Client: The target is a type II toxin-antitoxin system death-on-curing family toxin from Fusobacteriales.

Target sequence: MNKLNYENIVEIHSKVIENYGGLDGVRDDNALRSSAEQIYQSFGEEELYPSIEEKIARLGYSIITNHPCLDGNKRTGFTTMLVMLDINNIEVDIVKVQQSAEFIENVAAGKISYEEVIKWIKDIII

Starting nanobody, numbered sequentially along the chain: EVQLVESGGGVVQPGGSLRLSCAASGFPISSYDMYWYRQAAGIERELIAAIYRRGTTIYVDSVKGRFTISRDNSENTMYLQMNSLRAEDTGLYYCARAFPRLRSSLGPGLPDSWGQGTLVTVSS

Structure prediction before any mutation:
Amino acid sequence: MNKLNYENIVEIHSKVIENYGGLDGVRDDNALRSSAEQIYQSFGEEELYPSIEEKIARLGYSIITNHPCLDGNKRTGFTTMLVMLDINNIEVDIVKVQQSAEFIENVAAGKISYEEVIKWIKDIII
Amino acid sequence: EVQLVESGGGVVQPGGSLRLSCAASGFPISSYDMYWYRQAAGIERELIAAIYRRGTTIYVDSVKGRFTISRDNSENTMYLQMNSLRAEDTGLYYCARAFPRLRSSLGPGLPDSWGQGTLVTVSS
Repeated sequence: MNKLNYENIVEIHSKVIENYGGLDGVRDDNALRSSAEQIYQSFGEEELYPSIEEKIARLGYSIITNHPCLDGNKRTGFTTMLVMLDINNIEVDIVKVQQSAEFIENVAAGKISYEEVIKWIKDIII
Repeated sequence: EVQLVESGGGVVQPGGSLRLSCAASGFPISSYDMYWYRQAAGIERELIAAIYRRGTTIYVDSVKGRFTISRDNSENTMYLQMNSLRAEDTGLYYCARAFPRLRSSLGPGLPDSWGQGTLVTVSS
């Protein structure tokens, strides 16, 4: 699969801030690097996150809930998930995506689980 | 150098039709997802239709069956055919380009370039 690294996610954050406002910057570099790397880890021959949906959900969920950036963590995590889908040639229903603001708010509020983010990713895929 | 120029807006009676054009320059429209937005007075711009670089089309419920998005890659132009127009379709219509697919950090829901808009007025 095509991958995003730490530098790609920092670039996503900067563009989110440029378009939506707030403070540009990463508050916790190590947390963000760790989040970007963990989705590809294995124990022995078993991947921690075997499917692309699981990988994408884990990264987006971690950014939204752990707040590694100064501002724009919700938008950064949300956009990162969409960019991961896009770079892997997975088309999404943009109407469903545009209707997802409340869902993302609820992830940030602790009301939505990681497993529910996986389900949402599968639901927006065409 | 990227430019998007909308045209084809005007005044039309309810039930009428208009065809909007979005002429693009500085990039090939075949390589990008392209959007139509509209903005009614006092409301934020809303996405109404998309055409993806592979040809998939998406519409909001309020325009499904009435509006058709299309493109002509040889003319580098996107279109919006609007039929059965209603008063609530009145507004400024913008075409937009998504962030570049393979070089951008932002996905298909976040435009990076806009046109100036073309006004559609549906009035009796």

Consultant: Every structure and binding effect we discuss is a computed prediction, with no measurement behind it.

Client: The first step changes arginine 54 to tryptophan in the binder's CDR2. The arginine rests against target Glu91. What happens?

Consultant: The design is far less likely to bind, by the model, so the starting nanobody remains our template. No reliable pose emerges. A bulky, neutral ring may be a poor substitute for a flexible positive side chain beside this acidic loop.

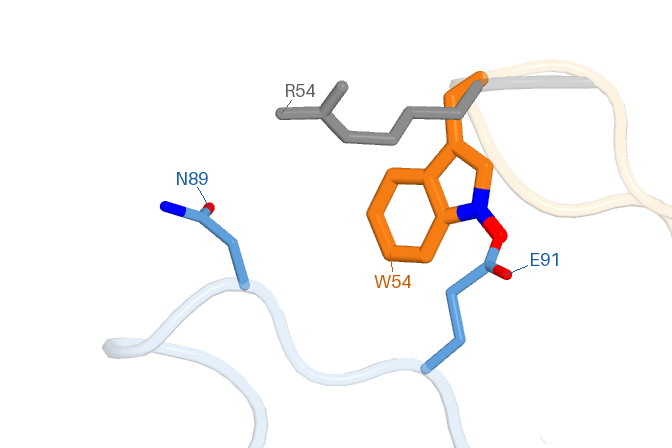
Arginine 54 (gray) to tryptophan (orange), with target Asn89 and Glu91 in blue. In every panel, a dashed line is a polar contact in that particular model; the discussion ignores those that don't recur across predictions.

Client: What about glycine 107 to leucine in CDR3? The glycine only grazes target Thr79 and Val83.

Consultant: That is predicted to improve binding and becomes the template. Leu107 lies against Thr79, probably covering helix surface that glycine cannot reach.

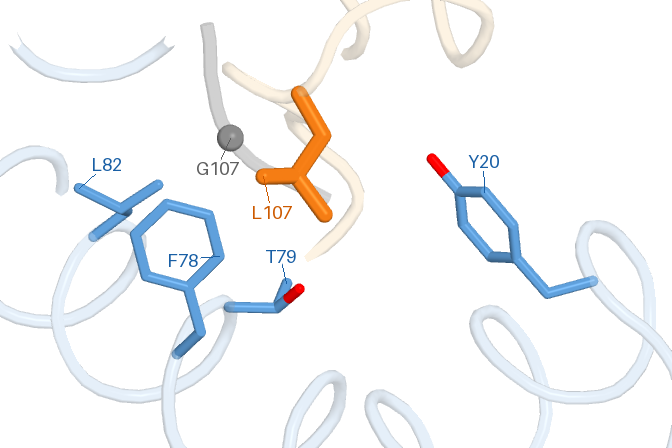
Glycine 107 to leucine near target Tyr20, Phe78, Thr79 and Leu82, with the old binder overlaid on the new pose.

Client: This step combines isoleucine 29 to leucine in CDR1, threonine 56 to arginine and isoleucine 58 to threonine in CDR2, and arginine 103 to leucine in CDR3. Thr56 hydrogen-bonds to target Glu91, and Ile58 touches target Asp93, Val95 and Ile126. The others make no lasting contact.

Consultant: The modelled interface improves, and all four carry forward. The pose shifts: Arg56 meets Ile126 and hydrogen-bonds to its backbone, while Thr58 hydrogen-bonds to Asp93. Binder Leu47 gains target Val95 and binder Leu102 gains target Asp86, though binder Tyr52 leaves target Glu91 and Val92. Positions 29 and 103 remain unengaged. The new polar contacts may help, but this step cannot assign credit.

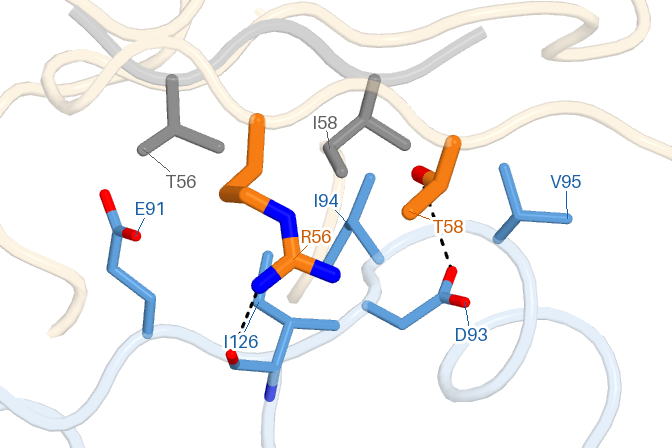
Isoleucine 58 to threonine and threonine 56 to arginine, with target Glu91, Asp93, Val95 and Ile126.

Client: And proline 108 to leucine in CDR3? The proline sits against target Leu82 and Val97.

Consultant: It is predicted to be neutral, and the template keeps proline. Leu108 contacts target Phe78 and Thr79, with a backbone hydrogen bond to target Gln98, while binder Leu102 loses its packing against Asp86. The gains and losses plausibly cancel.

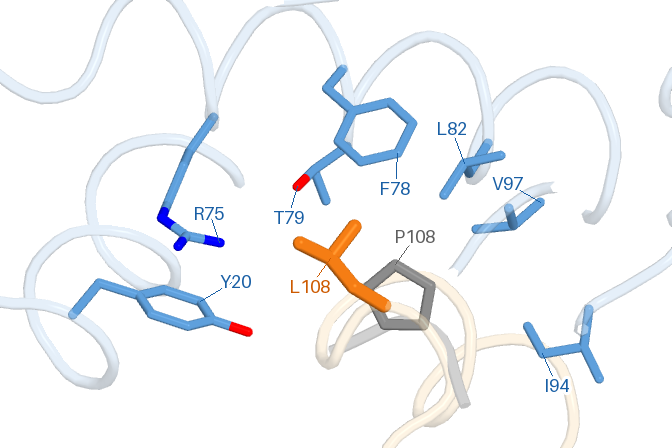
Proline 108 to leucine, with target Phe78, Thr79, Leu82 and Val97.

Client: Next come tyrosine 35 to aspartate in CDR1, arginine 56 to leucine, leucine 103 to aspartate and leucine 107 to asparagine. Tyr35 touches target Ile94, Arg56 holds Ile126, Leu103 has no regular partner, and Leu107 now lies against target Asn19 and Tyr20.

Consultant: Together they are predicted to be strongly deleterious, so the template stands. The binder cannot be placed with confidence. Adding negative charges near an acidic surface could be costly, as could removing Arg56, but no mutation is isolated.

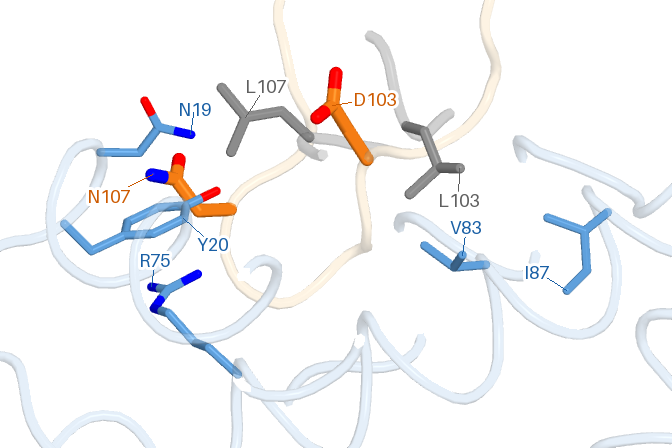
Leucine 107 to asparagine and leucine 103 to aspartate, overlaid on the earlier pose near target Asn19, Tyr20, Val83 and Ile87.

Client: Another combination is arginine 54 to proline, arginine 56 to glycine, leucine 103 to glycine and leucine 106 to arginine. Arg54 contacts target Asn89 and Glu91, Arg56 holds Ile126, Leu103 is unengaged, and CDR3's Leu106 touches target Lys15 and Thr79.

Consultant: This design is far inferior by the score and is set aside. Without a dependable pose, any reason is tentative: CDR2 loses two contacting arginines, proline and glycine may disturb the loops, and Arg106 could repel Lys15.

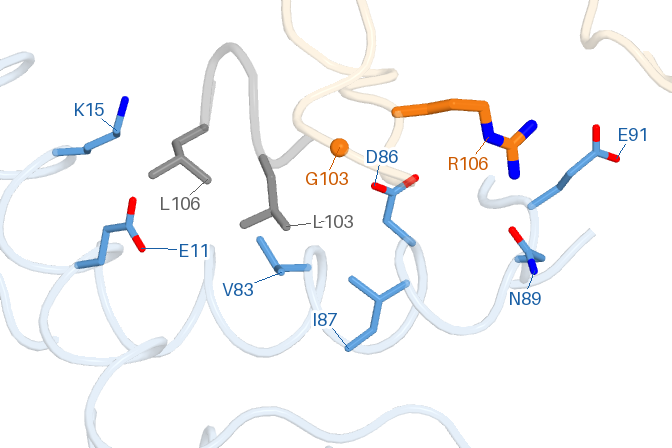
Leucine 106 to arginine and leucine 103 to glycine, overlaid on the earlier pose near target Lys15, Val83 and Asp86.

Client: What does arginine 56 to threonine do alone? It restores the starting residue in place of one bonded to the backbone of target Ile126.

Consultant: It is predicted to impair binding severely, so arginine stays. Thr56 still touches Ile126, but the hydrogen bond is gone. That suggests this position needs a long donor to reach the end of the target chain.

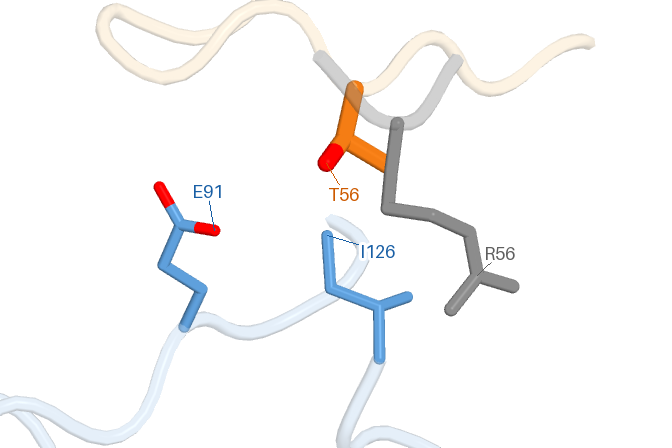
Arginine 56 to threonine, with target Glu91 and Ile126.

Client: And leucine 107 to asparagine alone, where the leucine leans on target Asn19 and Tyr20?

Consultant: By the model, this design is more likely to bind, and it becomes the template. Asn107 hydrogen-bonds to Asn19, and binder Arg101 gains a hydrogen bond to target Asn89. Leucine outdoes glycine, but in the current pose an amide seems a better partner for this polar spot. The earlier combination containing this mutation gives no sign of its benefit.

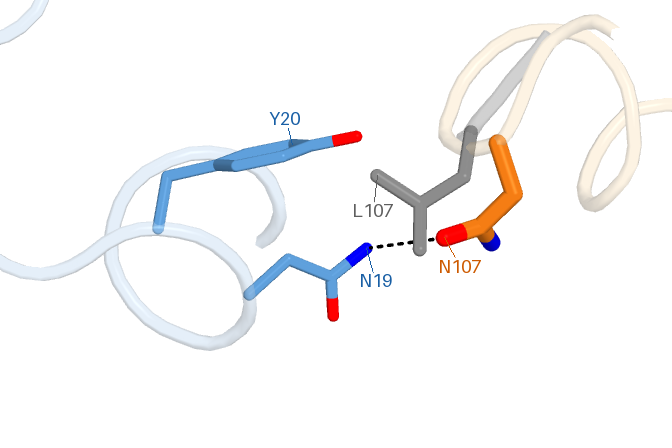
Leucine 107 to asparagine, with target Asn19 and Tyr20.

Client: How does tyrosine 35 to methionine fare? That CDR1 ring rests on target Ile94.

Consultant: The modelled interface deteriorates sharply, and tyrosine is retained. Met35 still touches Ile94, and binder Leu102 moves from target Asp86 to Val83. Hydrogen bonds from binder Arg54 to target Asn89 and from binder Leu106 to target Tyr20 disappear. The rigid ring may set the binder's orientation in a way flexible methionine cannot.

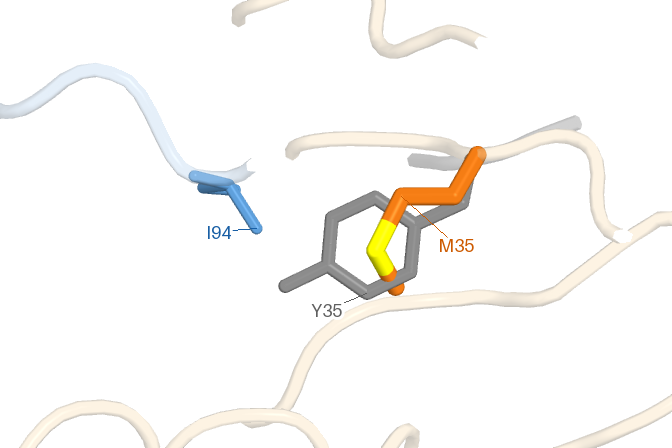
Tyrosine 35 to methionine, with target Ile94.

Client: Then threonine 58 to isoleucine, the starting residue? Thr58 touches and hydrogen-bonds to target Asp93.

Consultant: The mutation is predicted to be highly deleterious, so the template keeps threonine. Ile58 spreads over target Asp93, Val95 and Ile126 without the hydrogen bond. Binder Tyr52 regains target Glu91 and Val92, but binder Tyr35 loses Ile94 and binder Leu47 loses Val95. A small polar residue apparently seats the binder better than a larger hydrophobic one.

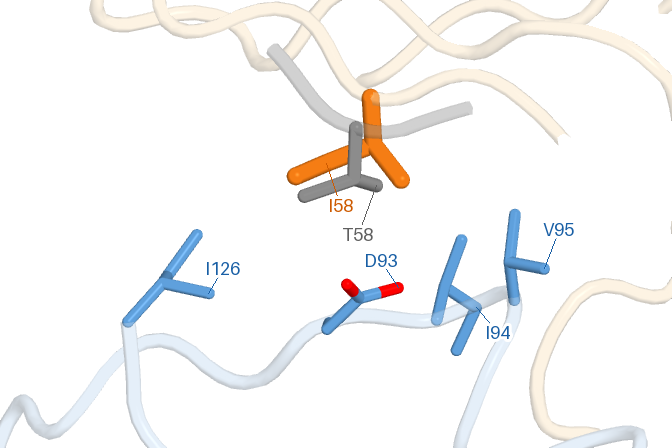
Threonine 58 to isoleucine, with target Asp93, Ile94, Val95 and Ile126.

Client: Next door in CDR2 is tyrosine 59 to glutamine. The tyrosine only brushes target Val95.

Consultant: The variant is inferior by the score and is not kept. Gln59 is just as marginal against Val95, so the contacts do not explain the decline.

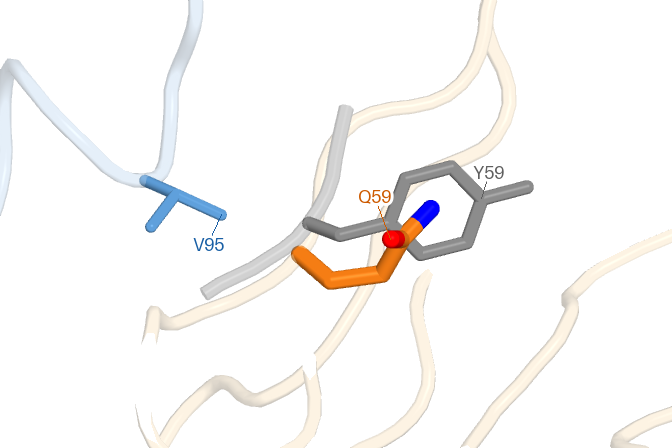
Tyrosine 59 to glutamine, with target Val95.

Client: This step joins arginine 56 to isoleucine, threonine 58 to asparagine, tyrosine 59 to methionine and, in CDR3, leucine 102 to tyrosine. Arg56 and Thr58 bond to target Ile126 and Asp93, Tyr59 skims Val95, and Leu102 meets Asp86 through packing and a backbone hydrogen bond.

Consultant: The set is predicted to impair binding greatly, leaving the template unchanged. Ile56 touches target Glu91 and Ile126 with no hydrogen bond, Asn58 keeps the Asp93 bond, Met59 has no stable partner, and Tyr102 lies on target Val83. Binder Arg54 gains a salt bridge to Glu91, while binder Leu47 loses Ile94. The missing bond at 56 may contribute, as with threonine there, but the mutations cannot be separated.

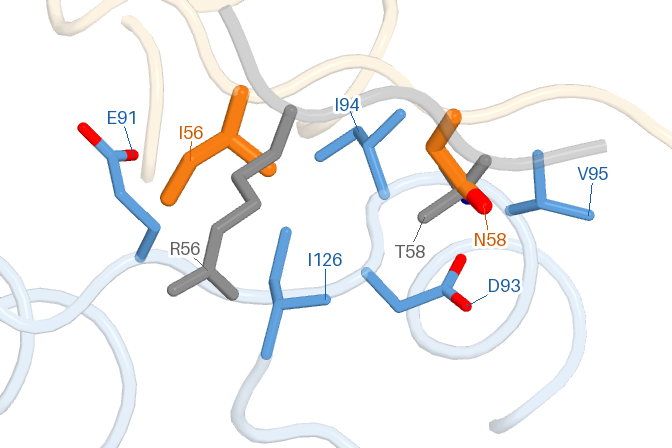
Threonine 58 to asparagine and arginine 56 to isoleucine, with target Glu91, Asp93 and Ile126.

Client: What about leucine 106 to isoleucine? The leucine touches target Lys15 and Thr79, and its backbone hydrogen-bonds to target Tyr20.

Consultant: By the model it is about equally likely to bind, and leucine stays. Ile106 preserves those contacts and adds target Asn19, while binder Asn107 gains a hydrogen bond to Tyr20. Either hydrophobic shape seems to fit, and the extra contacts bring no clear advantage.

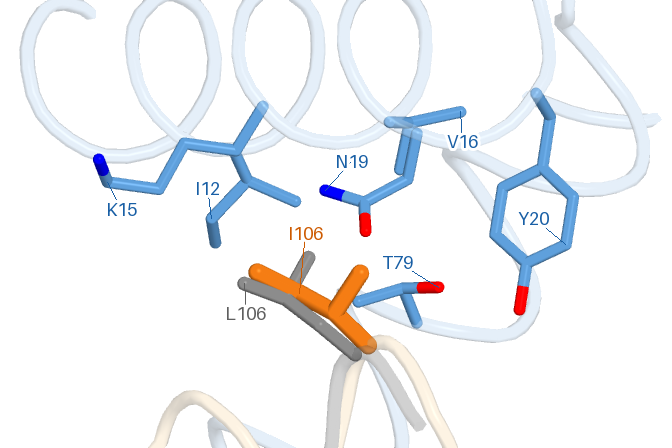
Leucine 106 to isoleucine, with target Lys15, Asn19, Tyr20 and Thr79.

Client: And arginine 101 to tyrosine in CDR3? The arginine lies against target Asp86, forms a salt bridge with it, and hydrogen-bonds to its backbone and to target Asn89.

Consultant: The modelled interface deteriorates, so the template retains arginine. Tyr101 hardly reaches Asp86, and binder Leu102 loses its hold there too. An unfavorable approach between binder Asp33 and target Glu91 disappears, but that relief apparently cannot repay the lost salt bridge and hydrogen bonds.

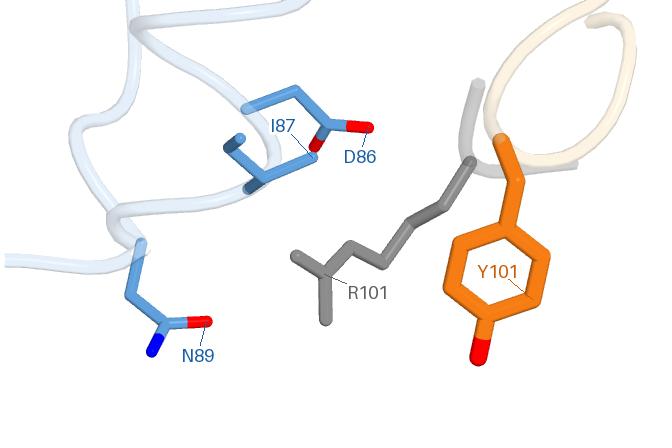
Arginine 101 to tyrosine, with target Asp86, Ile87 and Asn89.

Client: What of arginine 54 to glutamate? Arg54 hydrogen-bonds to the backbone of target Asn89, rests on target Glu91, and bonds to Glu91 through its own backbone.

Consultant: That is predicted to be strongly deleterious and is not adopted. Glu54 puts a negative charge beside Glu91, and the old contacts vanish. CDR3 also loses some of its contacts with target Asp86 and Tyr20. Repulsion probably contributes, though neutral tryptophan also fares badly, suggesting that arginine's own interactions matter.

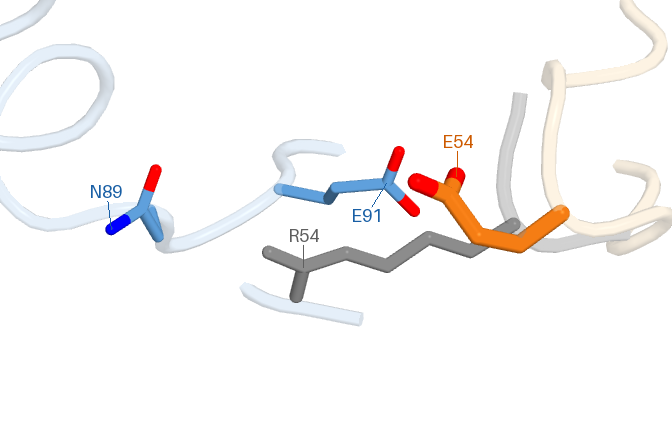
Arginine 54 to glutamate, with target Asn89 and Glu91.

Client: Which design is best overall?

Consultant: It is the template from the eighth step: EVQLVESGGGVVQPGGSLRLSCAASGFPLSSYDMYWYRQAAGIERELIAAIYRRGRTTYVDSVKGRFTISRDNSENTMYLQMNSLRAEDTGLYYCARAFPRLLSSLNPGLPDSWGQGTLVTVSS

It carries isoleucine 29 to leucine, threonine 56 to arginine, isoleucine 58 to threonine, arginine 103 to leucine and glycine 107 to asparagine. By the model it is far more likely to bind than the starting nanobody, and its interface is confidently predicted.

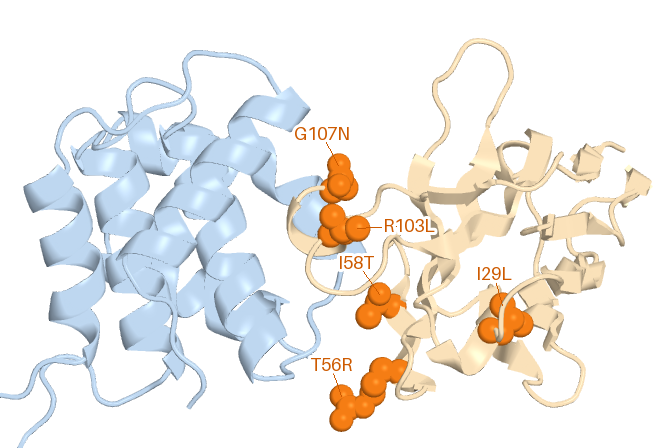
The final complex, with the target pale blue, the binder pale orange and side chains that differ from the start as orange spheres.

Client: So what does this target want from a binder?

Consultant: The predictions favor positive charges and hydrogen-bond donors along its acidic stretch and chain end: binder Arg101 at target Asp86, Arg54 at Asn89 and Glu91, Arg56 at the Ile126 backbone, and small, polar Thr58 at Asp93.

On the helices, they favor the ring of binder Tyr35 against target Ile94 and the amide of binder Asn107 beside target Asn19. Leucine or isoleucine serves at binder position 106, and proline or leucine at 108. Tyrosine is preferred to glutamine at 59 for unclear reasons, while the leucines at 29 and 103 have no individually established benefit.

They disfavor an acid or a bulky ring at 54, shortening 56, a hydrophobic replacement at 58, methionine at 35 and tyrosine at 101. Above all, they favor keeping the well-placed polar bonds at 56 and 58 over trading them for packing alone.